Client: Let's start with the target residue that stands out most, a methionine on a helix that several side chains of my binder crowd around. The target is a Tll0287-like domain-containing protein from Bacteroidota, and the binder is a 68-residue minibinder.
Target: MRIATLLLPFIVASCKQATQNEKQISALKRQADSIATVSQMILLQNVAGAIQKGGIDYAVEFCNIQAMPLTDSIAEGLNVYIQRLSDKNRNPANAIKTQADSLAWKKIKSKKADFIEQHNNGEVYYYKPILIAMPTCVKCHGGKSDIAESTQNSITQKYPGDKAVNYKMGDLRGMWKIKLK
Starting binder: QSLEEKLDKLLKKHFKKLSPKKRKKILKEFSKFYFKDDDFDFDFKSDEKFDPKGSSESFLKYVFKLFQ

This is the structural model for those sequences.
Amino acid sequence: MRIATLLLPFIVASCKQATQNEKQISALKRQADSIATVSQMILLQNVAGAIQKGGIDYAVEFCNIQAMPLTDSIAEGLNVYIQRLSDKNRNPANAIKTQADSLAWKKIKSKKADFIEQHNNGEVYYYKPILIAMPTCVKCHGGKSDIAESTQNSITQKYPGDKAVNYKMGDLRGMWKIKLK
Amino acid sequence: QSLEEKLDKLLKKHFKKLSPKKRKKILKEFSKFYFKDDDFDFDFKSDEKFDPKGSSESFLKYVFKLFQ
Repeated sequence: MRIATLLLPFIVASCKQATQNEKQISALKRQADSIATVSQMILLQNVAGAIQKGGIDYAVEFCNIQAMPLTDSIAEGLNVYIQRLSDKNRNPANAIKTQADSLAWKKIKSKKADFIEQHNNGEVYYYKPILIAMPTCVKCHGGKSDIAESTQNSITQKYPGDKAVNYKMGDLRGMWKIKLK
Repeated sequence: QSLEEKLDKLLKKHFKKLSPKKRKKILKEFSKFYFKDDDFDFDFKSDEKFDPKGSSESFLKYVFKLFQ
């Protein structure tokens, strides 16, 4: 009986499949990272433009009115679902609401790295950390000594349930969520 | 239309205020970083090459400096 001969091909094929899966996962992560990076570039450009036009207070107002339509326009142009999520959201629309996203957020906090996750419904999502990466970020998201009084008043008026304060450089601010096809 | 072409179109649309020279440089470096395969990968190395020197955070800092 030659059962041992049939097992060697399965072992080799299994190793090749695992290597190809890792390569495919890395390619998908690179593709999704390019989408997250372009989206972040566009958002930061618009915030920088708003600051130039009317200072930090105007930038808060701009983000209140325009950040979600801007993210939606990017998502439409790419034909991709894109969302920014946080446990300390300024805009209620960015709150973590589902169990799947809550679990993804725990994983983001522990690993501080991007990853791909398949949900129970078969949908595949990419999650990427968003860090407080630049000193300008703390002018809207820092502590009371970092945020001008006029800016604090503007935030309270426009986002009465705001949680997006008391960050410092390097802190985890939120995550990108991108649906993969 | 490829993902690279869609991303290029979005960058051109949203970076109109930059000089054509700066915009071309951003587009070139973005395409090189994400879509050119300068080193055809050895299977186990794509993530490692991606992370150590050319993080997306570094690229974002570069782009943000061009607006200053």
Which methionine is it, and what surrounds it?

Consultant: It is the target's Met41. The binder's Leu11, Phe15, Phe59, Leu60 and Val63 all pack against it. Nearby, the target offers more greasy surface at Ile35, Val38, Ile42 and Leu78, with polar spots at Asp33, Ser34, Thr37 and Lys128. Everything we discuss, shapes and outcomes alike, is predicted from computer models of the two proteins together, not measured, so whether any version really binds is unknown.

Client: The first round pairs histidine 14 to tyrosine with valine 63 to leucine. What do the old residues do?

Consultant: His14, on the binder's first helix, packs on the target's Ile42, and Val63, on the third, packs on Met41. The pair is predicted to be neutral, so the working design stays as it is. Tyr14 keeps Ile42 and adds Leu70 and a hydrogen bond to Ser73, while Leu63 still meets Met41. The added contacts don't explain why nothing is gained overall.

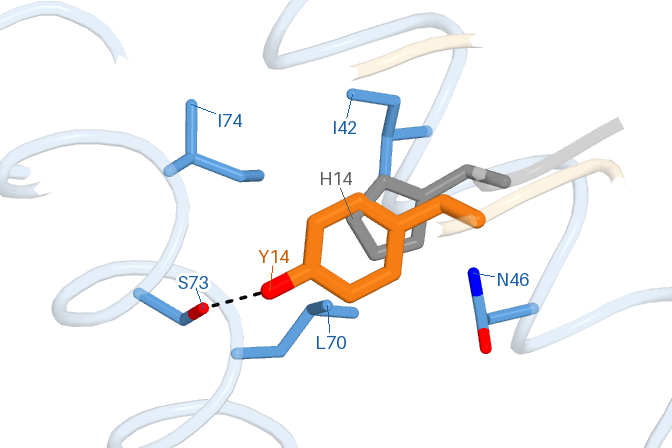
Histidine 14 to tyrosine, with the old side chain in gray, the new one in orange and the target's Ile42, Asn46, Leu70, Ser73 and Ile74 in blue. Dashes in these pictures mark polar contacts in a single prediction; the description keeps to bonds found in a majority of the models.

Client: Next, leucine 3 to glutamate and phenylalanine 30 to leucine, together.

Consultant: Leu3 opens the first helix against the target's Gln31 and Ile35. Phe30, on the second helix, lies on Ser34 and Val38. This double mutant is a poorer predicted binder, and the working design is unchanged. The model doesn't settle on a placement, so there are no new contacts to read. Glutamate's charge probably sits badly beside Ile35, but the round can't say which mutation matters more.

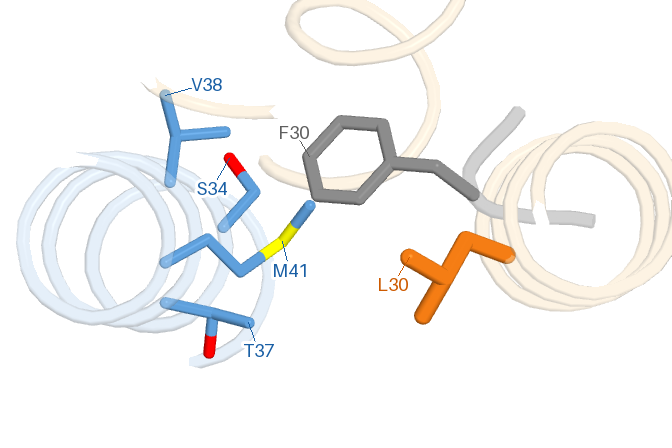
Phenylalanine 30 to leucine, with the variant laid onto the earlier design's pose, near the target's Ser34, Thr37, Val38 and Met41.

Client: Then phenylalanine 44 to tyrosine, alone. It's in a loop, isn't it?

Consultant: Yes, and Phe44 has no lasting contact with the target. The predicted effect is neutral, and the mutation isn't carried forward. Tyr44 doesn't reach the target either, which probably explains why one added hydroxyl matters so little.

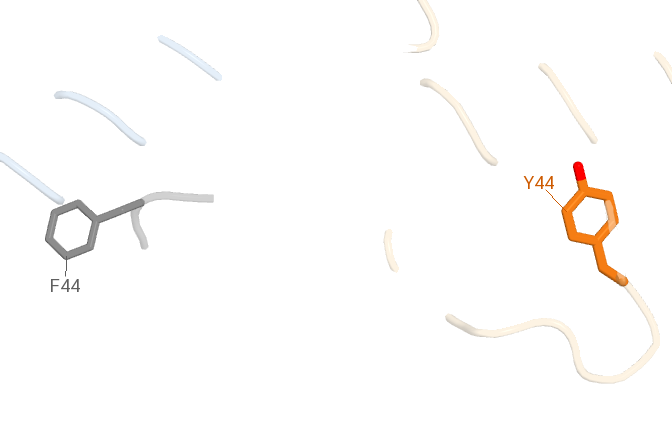
Phenylalanine 44 to tyrosine, with the old binder laid onto the new pose and no target residue close enough to be drawn.

Client: What about lysine 13 to phenylalanine with phenylalanine 59 to alanine?

Consultant: Lys13, on the first helix, only grazes the target's Ser73, whereas Phe59, on the third, packs on Met41. The combination is predicted to destabilize the complex, so it is dropped. Again no placement is reliable enough to give new contacts. Alanine is far smaller than phenylalanine and may leave Met41 poorly covered, though the new Phe13 could share the blame.

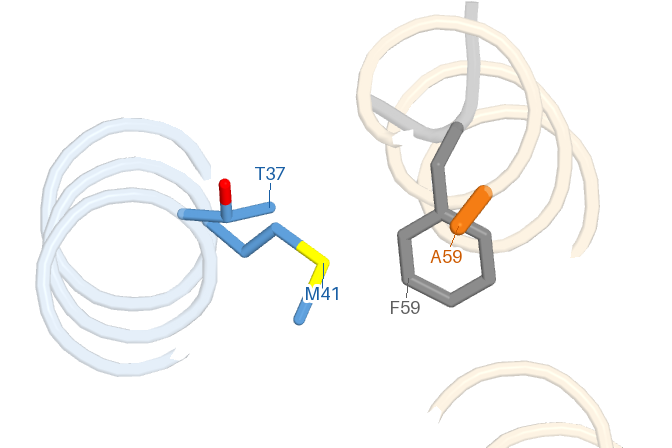
Phenylalanine 59 to alanine, with the target's Thr37 and Met41.

Client: Now three at once: leucine 3 to valine, leucine 60 to histidine and phenylalanine 64 to valine.

Consultant: Leu3 rests on the target's Gln31 and Ile35. On the third helix, Leu60 covers Thr37, Gln40 and Met41, and Phe64 packs on Met134. By the score, the triple mutant is inferior to the working design, which stands. Its predicted pose is too uncertain to show what replaces those contacts. All three new side chains are smaller or more polar, which plausibly weakens a greasy interface, but no single one can be blamed.

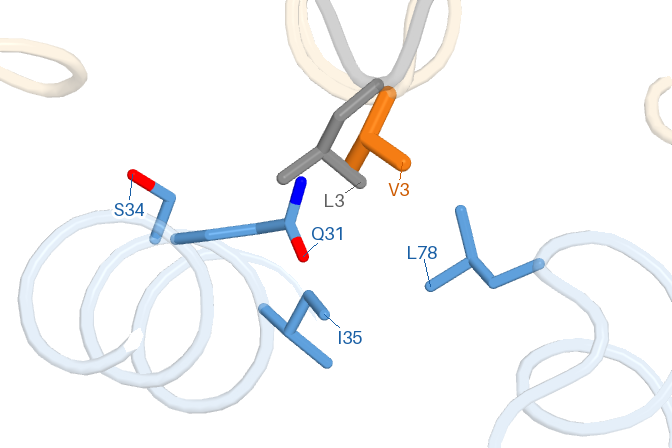
Leucine 3 to valine, with the target's Gln31, Ser34, Ile35 and Leu78.

Client: Another triple: serine 31 to asparagine, phenylalanine 40 to methionine and leucine 60 to isoleucine.

Consultant: Ser31, on the second helix, and Phe40, in a loop, have no steady contact with the target. Leu60 is the one at the interface, on Thr37, Gln40 and Met41. Together they are predicted to stabilize the complex by a large margin, and all three enter the working design. Ile60 keeps the same partners, and Phe64 now reaches Met41 as well. Isoleucine is as greasy as leucine, so it plausibly suits the spot, but the contacts don't account for so large a gain or show which mutation brings it.

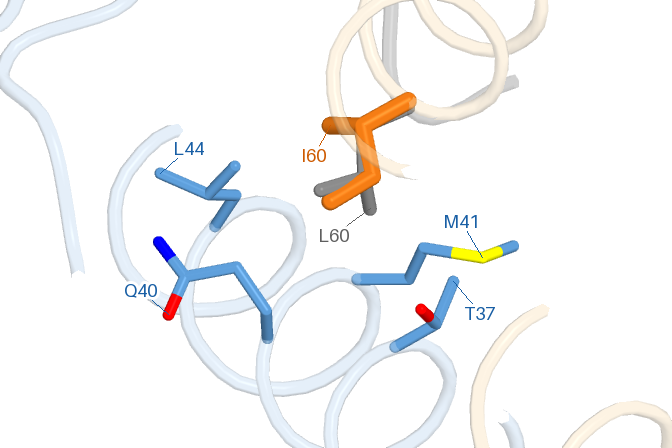
Leucine 60 to isoleucine, with the target's Thr37, Gln40, Met41 and Leu44.

Client: On that new basis, leucine 7 to phenylalanine, phenylalanine 30 to tyrosine and phenylalanine 64 to tyrosine.

Consultant: Leu7, on the first helix, packs on the target's Ser34, Val38 and Leu78. Phe30 touches Ser34 and Val38, and Phe64 spans Met41, Leu44, Gln45 and Met134. The set is predicted to be deleterious and is set aside. Phe7 holds Val38 and gains Met41 but gives up Ser34 and Leu78. Tyr30 keeps its contacts and adds a hydrogen bond to Ser34, while Tyr64 is left with Met134 alone. The lost greasy contacts may outweigh that bond, though the round doesn't separate the three.

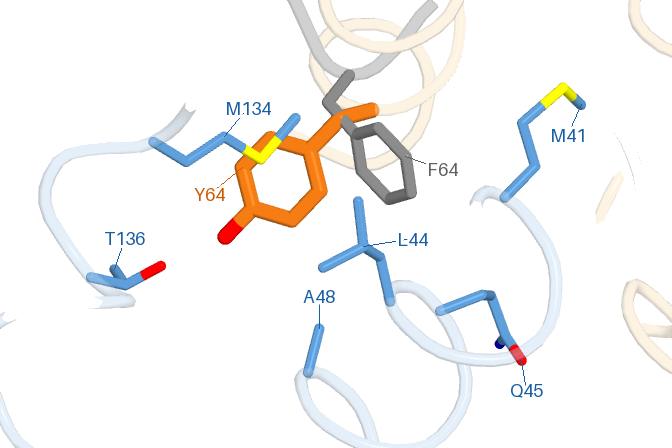
Phenylalanine 64 to tyrosine, with the target's Met41, Leu44, Gln45, Ala48, Met134 and Thr136.

Client: A single mutation next: phenylalanine 33 to methionine.

Consultant: Phe33 is on the second helix, with no steady target contact in the working design. Methionine there makes a better predicted binder, so it is carried forward. Met33 itself only brushes the target's Arg30. Elsewhere, Leu11 picks up Met41 and Phe30 picks up Thr37, while Phe15 lets go of Ile42. Those shifts are small, and the contacts don't really explain the gain.

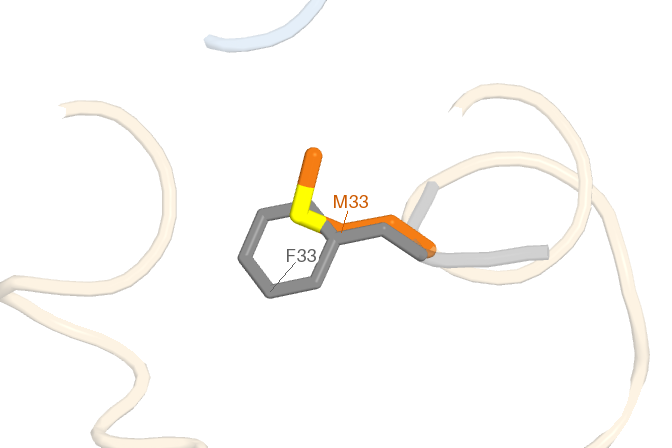
Phenylalanine 33 to methionine, with no target residue close enough to be drawn.

Client: With Met33 in place, leucine 7 to tyrosine, phenylalanine 35 to alanine and serine 56 to asparagine?

Consultant: Leu7 packs on the target's Ser34, Val38 and Leu78, and Phe35 just reaches Ser34. Ser56, on the third helix, packs on Thr37 and hydrogen-bonds to Lys128. The predicted effect is negative, and the working design holds. Tyr7 adds Ile35 and hydrogen bonds to Ser34 and to the backbone of Ile35. Asn56 swaps Lys128 for hydrogen bonds to Asp33 and Thr37, and Ala35 touches nothing. Meanwhile Leu3 loses Ile35, and Leu11 loses Val38 and Met41. New polar bonds perhaps don't repay that lost greasy contact, but the mutations can't be told apart.

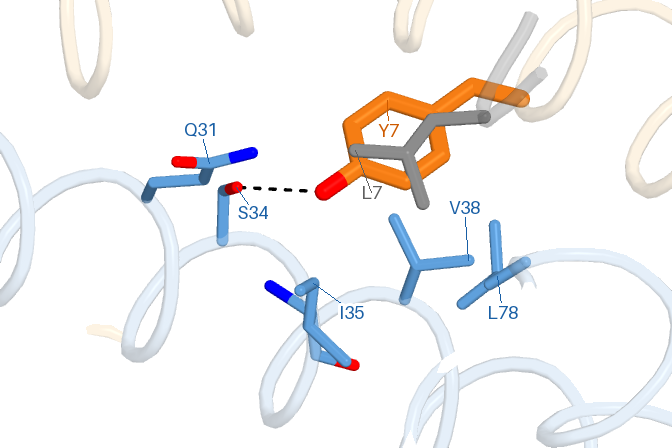
Leucine 7 to tyrosine, with the target's Gln31, Ser34, Ile35, Val38 and Leu78.

Client: Lysine 61 to glutamate with phenylalanine 64 to arginine, both on the third helix.

Consultant: Lys61 packs on the target's Ala133, and Phe64 on Met41, Leu44 and Gln45. The pair is predicted to destabilize the complex strongly, and neither is kept. Glu61 loses the target, Arg64 touches only Met134, and Leu11 slips off Met41. A charged arginine is likely a poor stand-in for an aromatic ring beside Met41 and Leu44, although Glu61 may contribute.

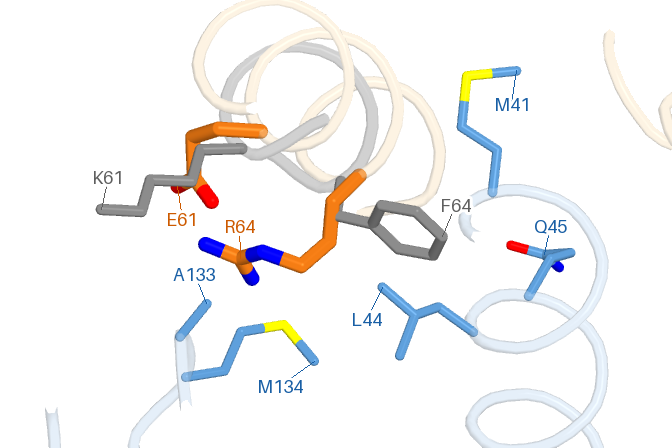
Phenylalanine 64 to arginine and lysine 61 to glutamate, with the target's Met41, Leu44, Gln45, Ala133 and Met134.

Client: Phenylalanine 30 to leucine returns, this time by itself.

Consultant: Phe30 now packs on the target's Ser34, Thr37 and Val38. Leucine is predicted to be deleterious here, so phenylalanine stays. Leu30 keeps only Val38, and Leu11 loses Met41. The smaller side chain probably covers less of the target, and this time no partner mutation clouds the reading.

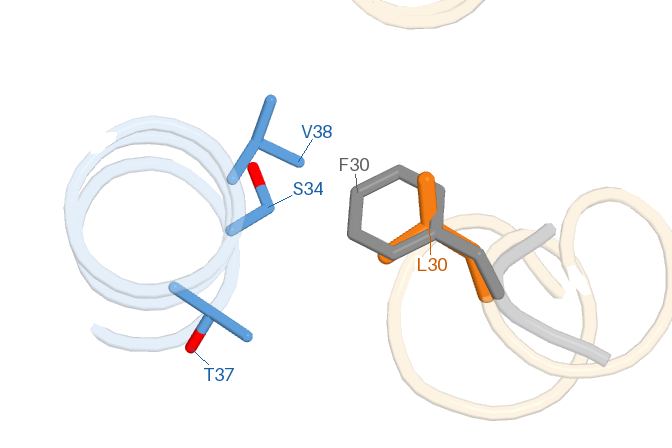
Phenylalanine 30 to leucine, with the target's Ser34, Thr37 and Val38.

Client: Three on the first helix: leucine 7 to isoleucine, histidine 14 to tryptophan and phenylalanine 15 to tryptophan.

Consultant: Leu7 sits on the target's Ser34, Val38 and Leu78, His14 on Ile42, and Phe15 on Met41 and Gln45. The triple mutant is a much poorer predicted binder, and the working design remains. No dependable pose comes out, so its contacts are unknown. Two bulky tryptophans side by side may be hard to fit, but that is a guess about a mixed round.

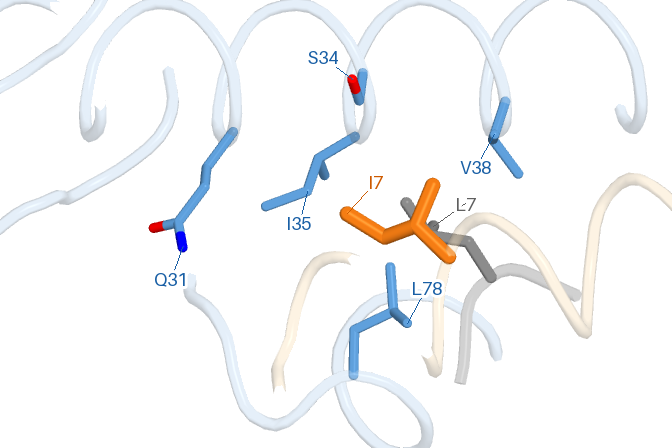
Leucine 7 to isoleucine, with the target's Gln31, Ser34, Ile35, Val38 and Leu78.

Client: Then leucine 11 to isoleucine, tyrosine 34 to phenylalanine and phenylalanine 64 to tyrosine.

Consultant: Leu11 packs on the target's Val38 and Met41. Tyr34, on the second helix, packs on Arg30, Asp33, Ser34 and Thr37 and hydrogen-bonds to Asp33 and Thr37. Phe64 covers Met41, Leu44 and Gln45. By the score this version is far inferior, so none of it is adopted. The binder has no trustworthy placement. Phe34 lacks the hydroxyl, so its side chain can't make those hydrogen bonds, which is one likely cost among three changes.

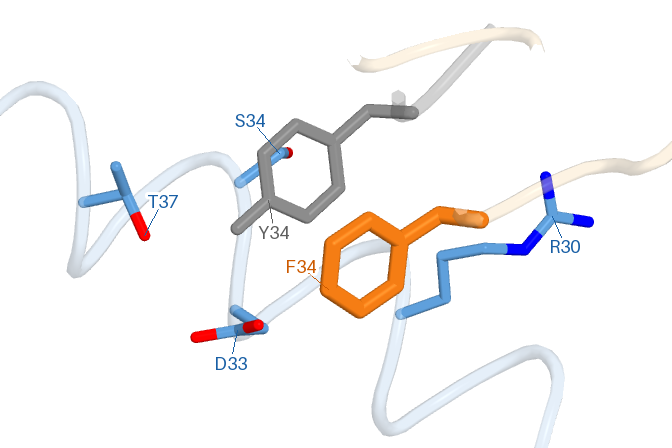
Tyrosine 34 to phenylalanine, with the variant laid onto the earlier design's pose, near the target's Arg30, Asp33, Ser34 and Thr37.

Client: Aspartate 8 to asparagine with valine 63 to alanine?

Consultant: Asp8, on the first helix, has no steady target contact, while Val63 packs on the target's Met41. The predicted effect is positive, and both mutations join the working design. Asn8 still touches nothing, and Ala63 stays on Met41. Leu7 gains Ile35, Phe59 gains Thr37 and Lys61 gains Met134, against losses of Thr37 by Phe30 and Ser56 and of Arg30 by Tyr34. A small side chain seems to be enough at 63, but the gain can't be assigned to either mutation.

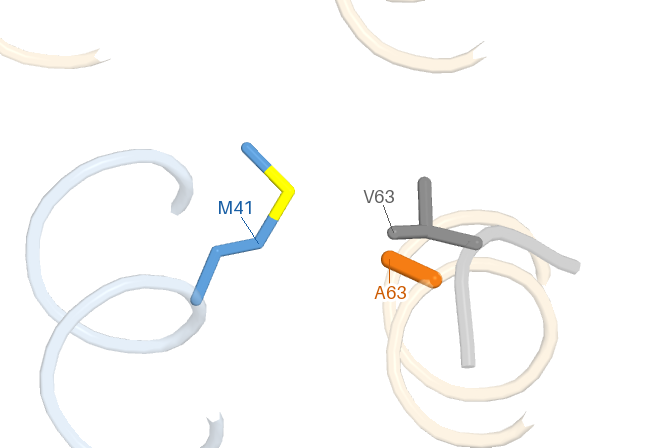
Valine 63 to alanine, with the target's Met41.

Client: Now serine 56 to tyrosine, phenylalanine 59 to tyrosine and glutamine 68 to aspartate.

Consultant: Ser56 hydrogen-bonds to the target's Lys128, Phe59 packs on Thr37 and Met41, and Gln68, at the tail, skims Gln52 and Thr136. The trio is predicted to destabilize the complex severely and goes no further. Tyr56 packs on Gln40 and Lys128, Tyr59 keeps its partners, and Asp68 has none. The whole binder shifts: Lys6 loses its hydrogen bond to the backbone of Leu78, Leu7 loses Ile35, and Ile60 loses Thr37. Tyrosine's bulk at 56 may force that shift, but the round doesn't prove it.

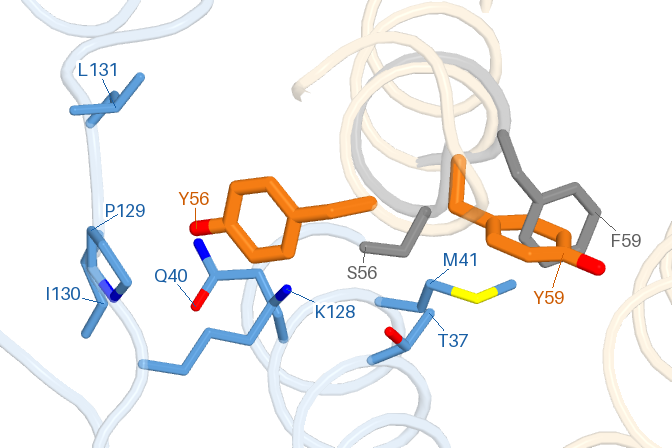
Serine 56 to tyrosine and phenylalanine 59 to tyrosine, with the target's Thr37, Gln40, Met41, Lys128, Pro129, Ile130 and Leu131.

Client: And phenylalanine 67 to arginine, alone?

Consultant: Phe67, near the end of the third helix, packs on the target's Met41, Leu44 and Gln45, and its backbone hydrogen-bonds to Gln52. Arginine is a far poorer predicted binder, so phenylalanine stays. The model finds no convincing pose for it. A positive charge probably fits badly against Met41 and Leu44.

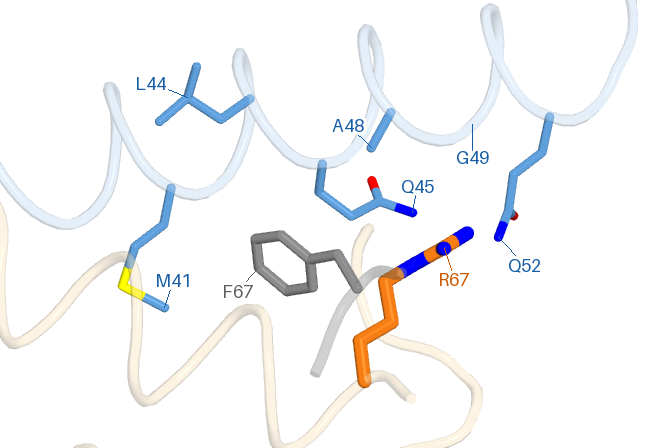
Phenylalanine 67 to arginine, with the target's Met41, Leu44, Gln45, Ala48, Gly49 and Gln52.

Client: So where does the working design end up?

Consultant: The best version is the one carrying asparagine 8, asparagine 31, methionine 33, methionine 40, isoleucine 60 and alanine 63. It is predicted to be far superior to the start.
Final binder: QSLEEKLNKLLKKHFKKLSPKKRKKILKEFNKMYFKDDDMDFDFKSDEKFDPKGSSESFIKYAFKLFQ

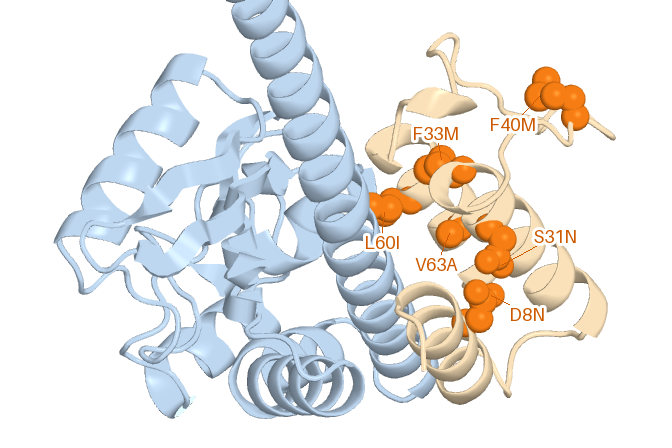
The whole final complex, with the target in pale blue, the binder in pale orange and the side chains that differ from the start as orange spheres.

Client: What does this target want from a binder?

Consultant: The predictions favor a greasy face around the target's Met41. Phenylalanine at 30 and 67 has the clearest support, since leucine and arginine fail there on their own. Leucine at 3, 7 and 11 and phenylalanine at 15, 59 and 64 also look worth keeping, though their replacements were only tried in groups. Position 60 accepts isoleucine, and 63 appears to need only something small.

Polar contacts belong at the edges: Tyr34 by Asp33 and Thr37, Ser56 by Lys128, and Lys6 at Leu78. Avoid charge at 67, and probably at 3 and 64, and be wary of bulk at 56. Methionine at 33 helps by itself, for reasons the contacts leave open.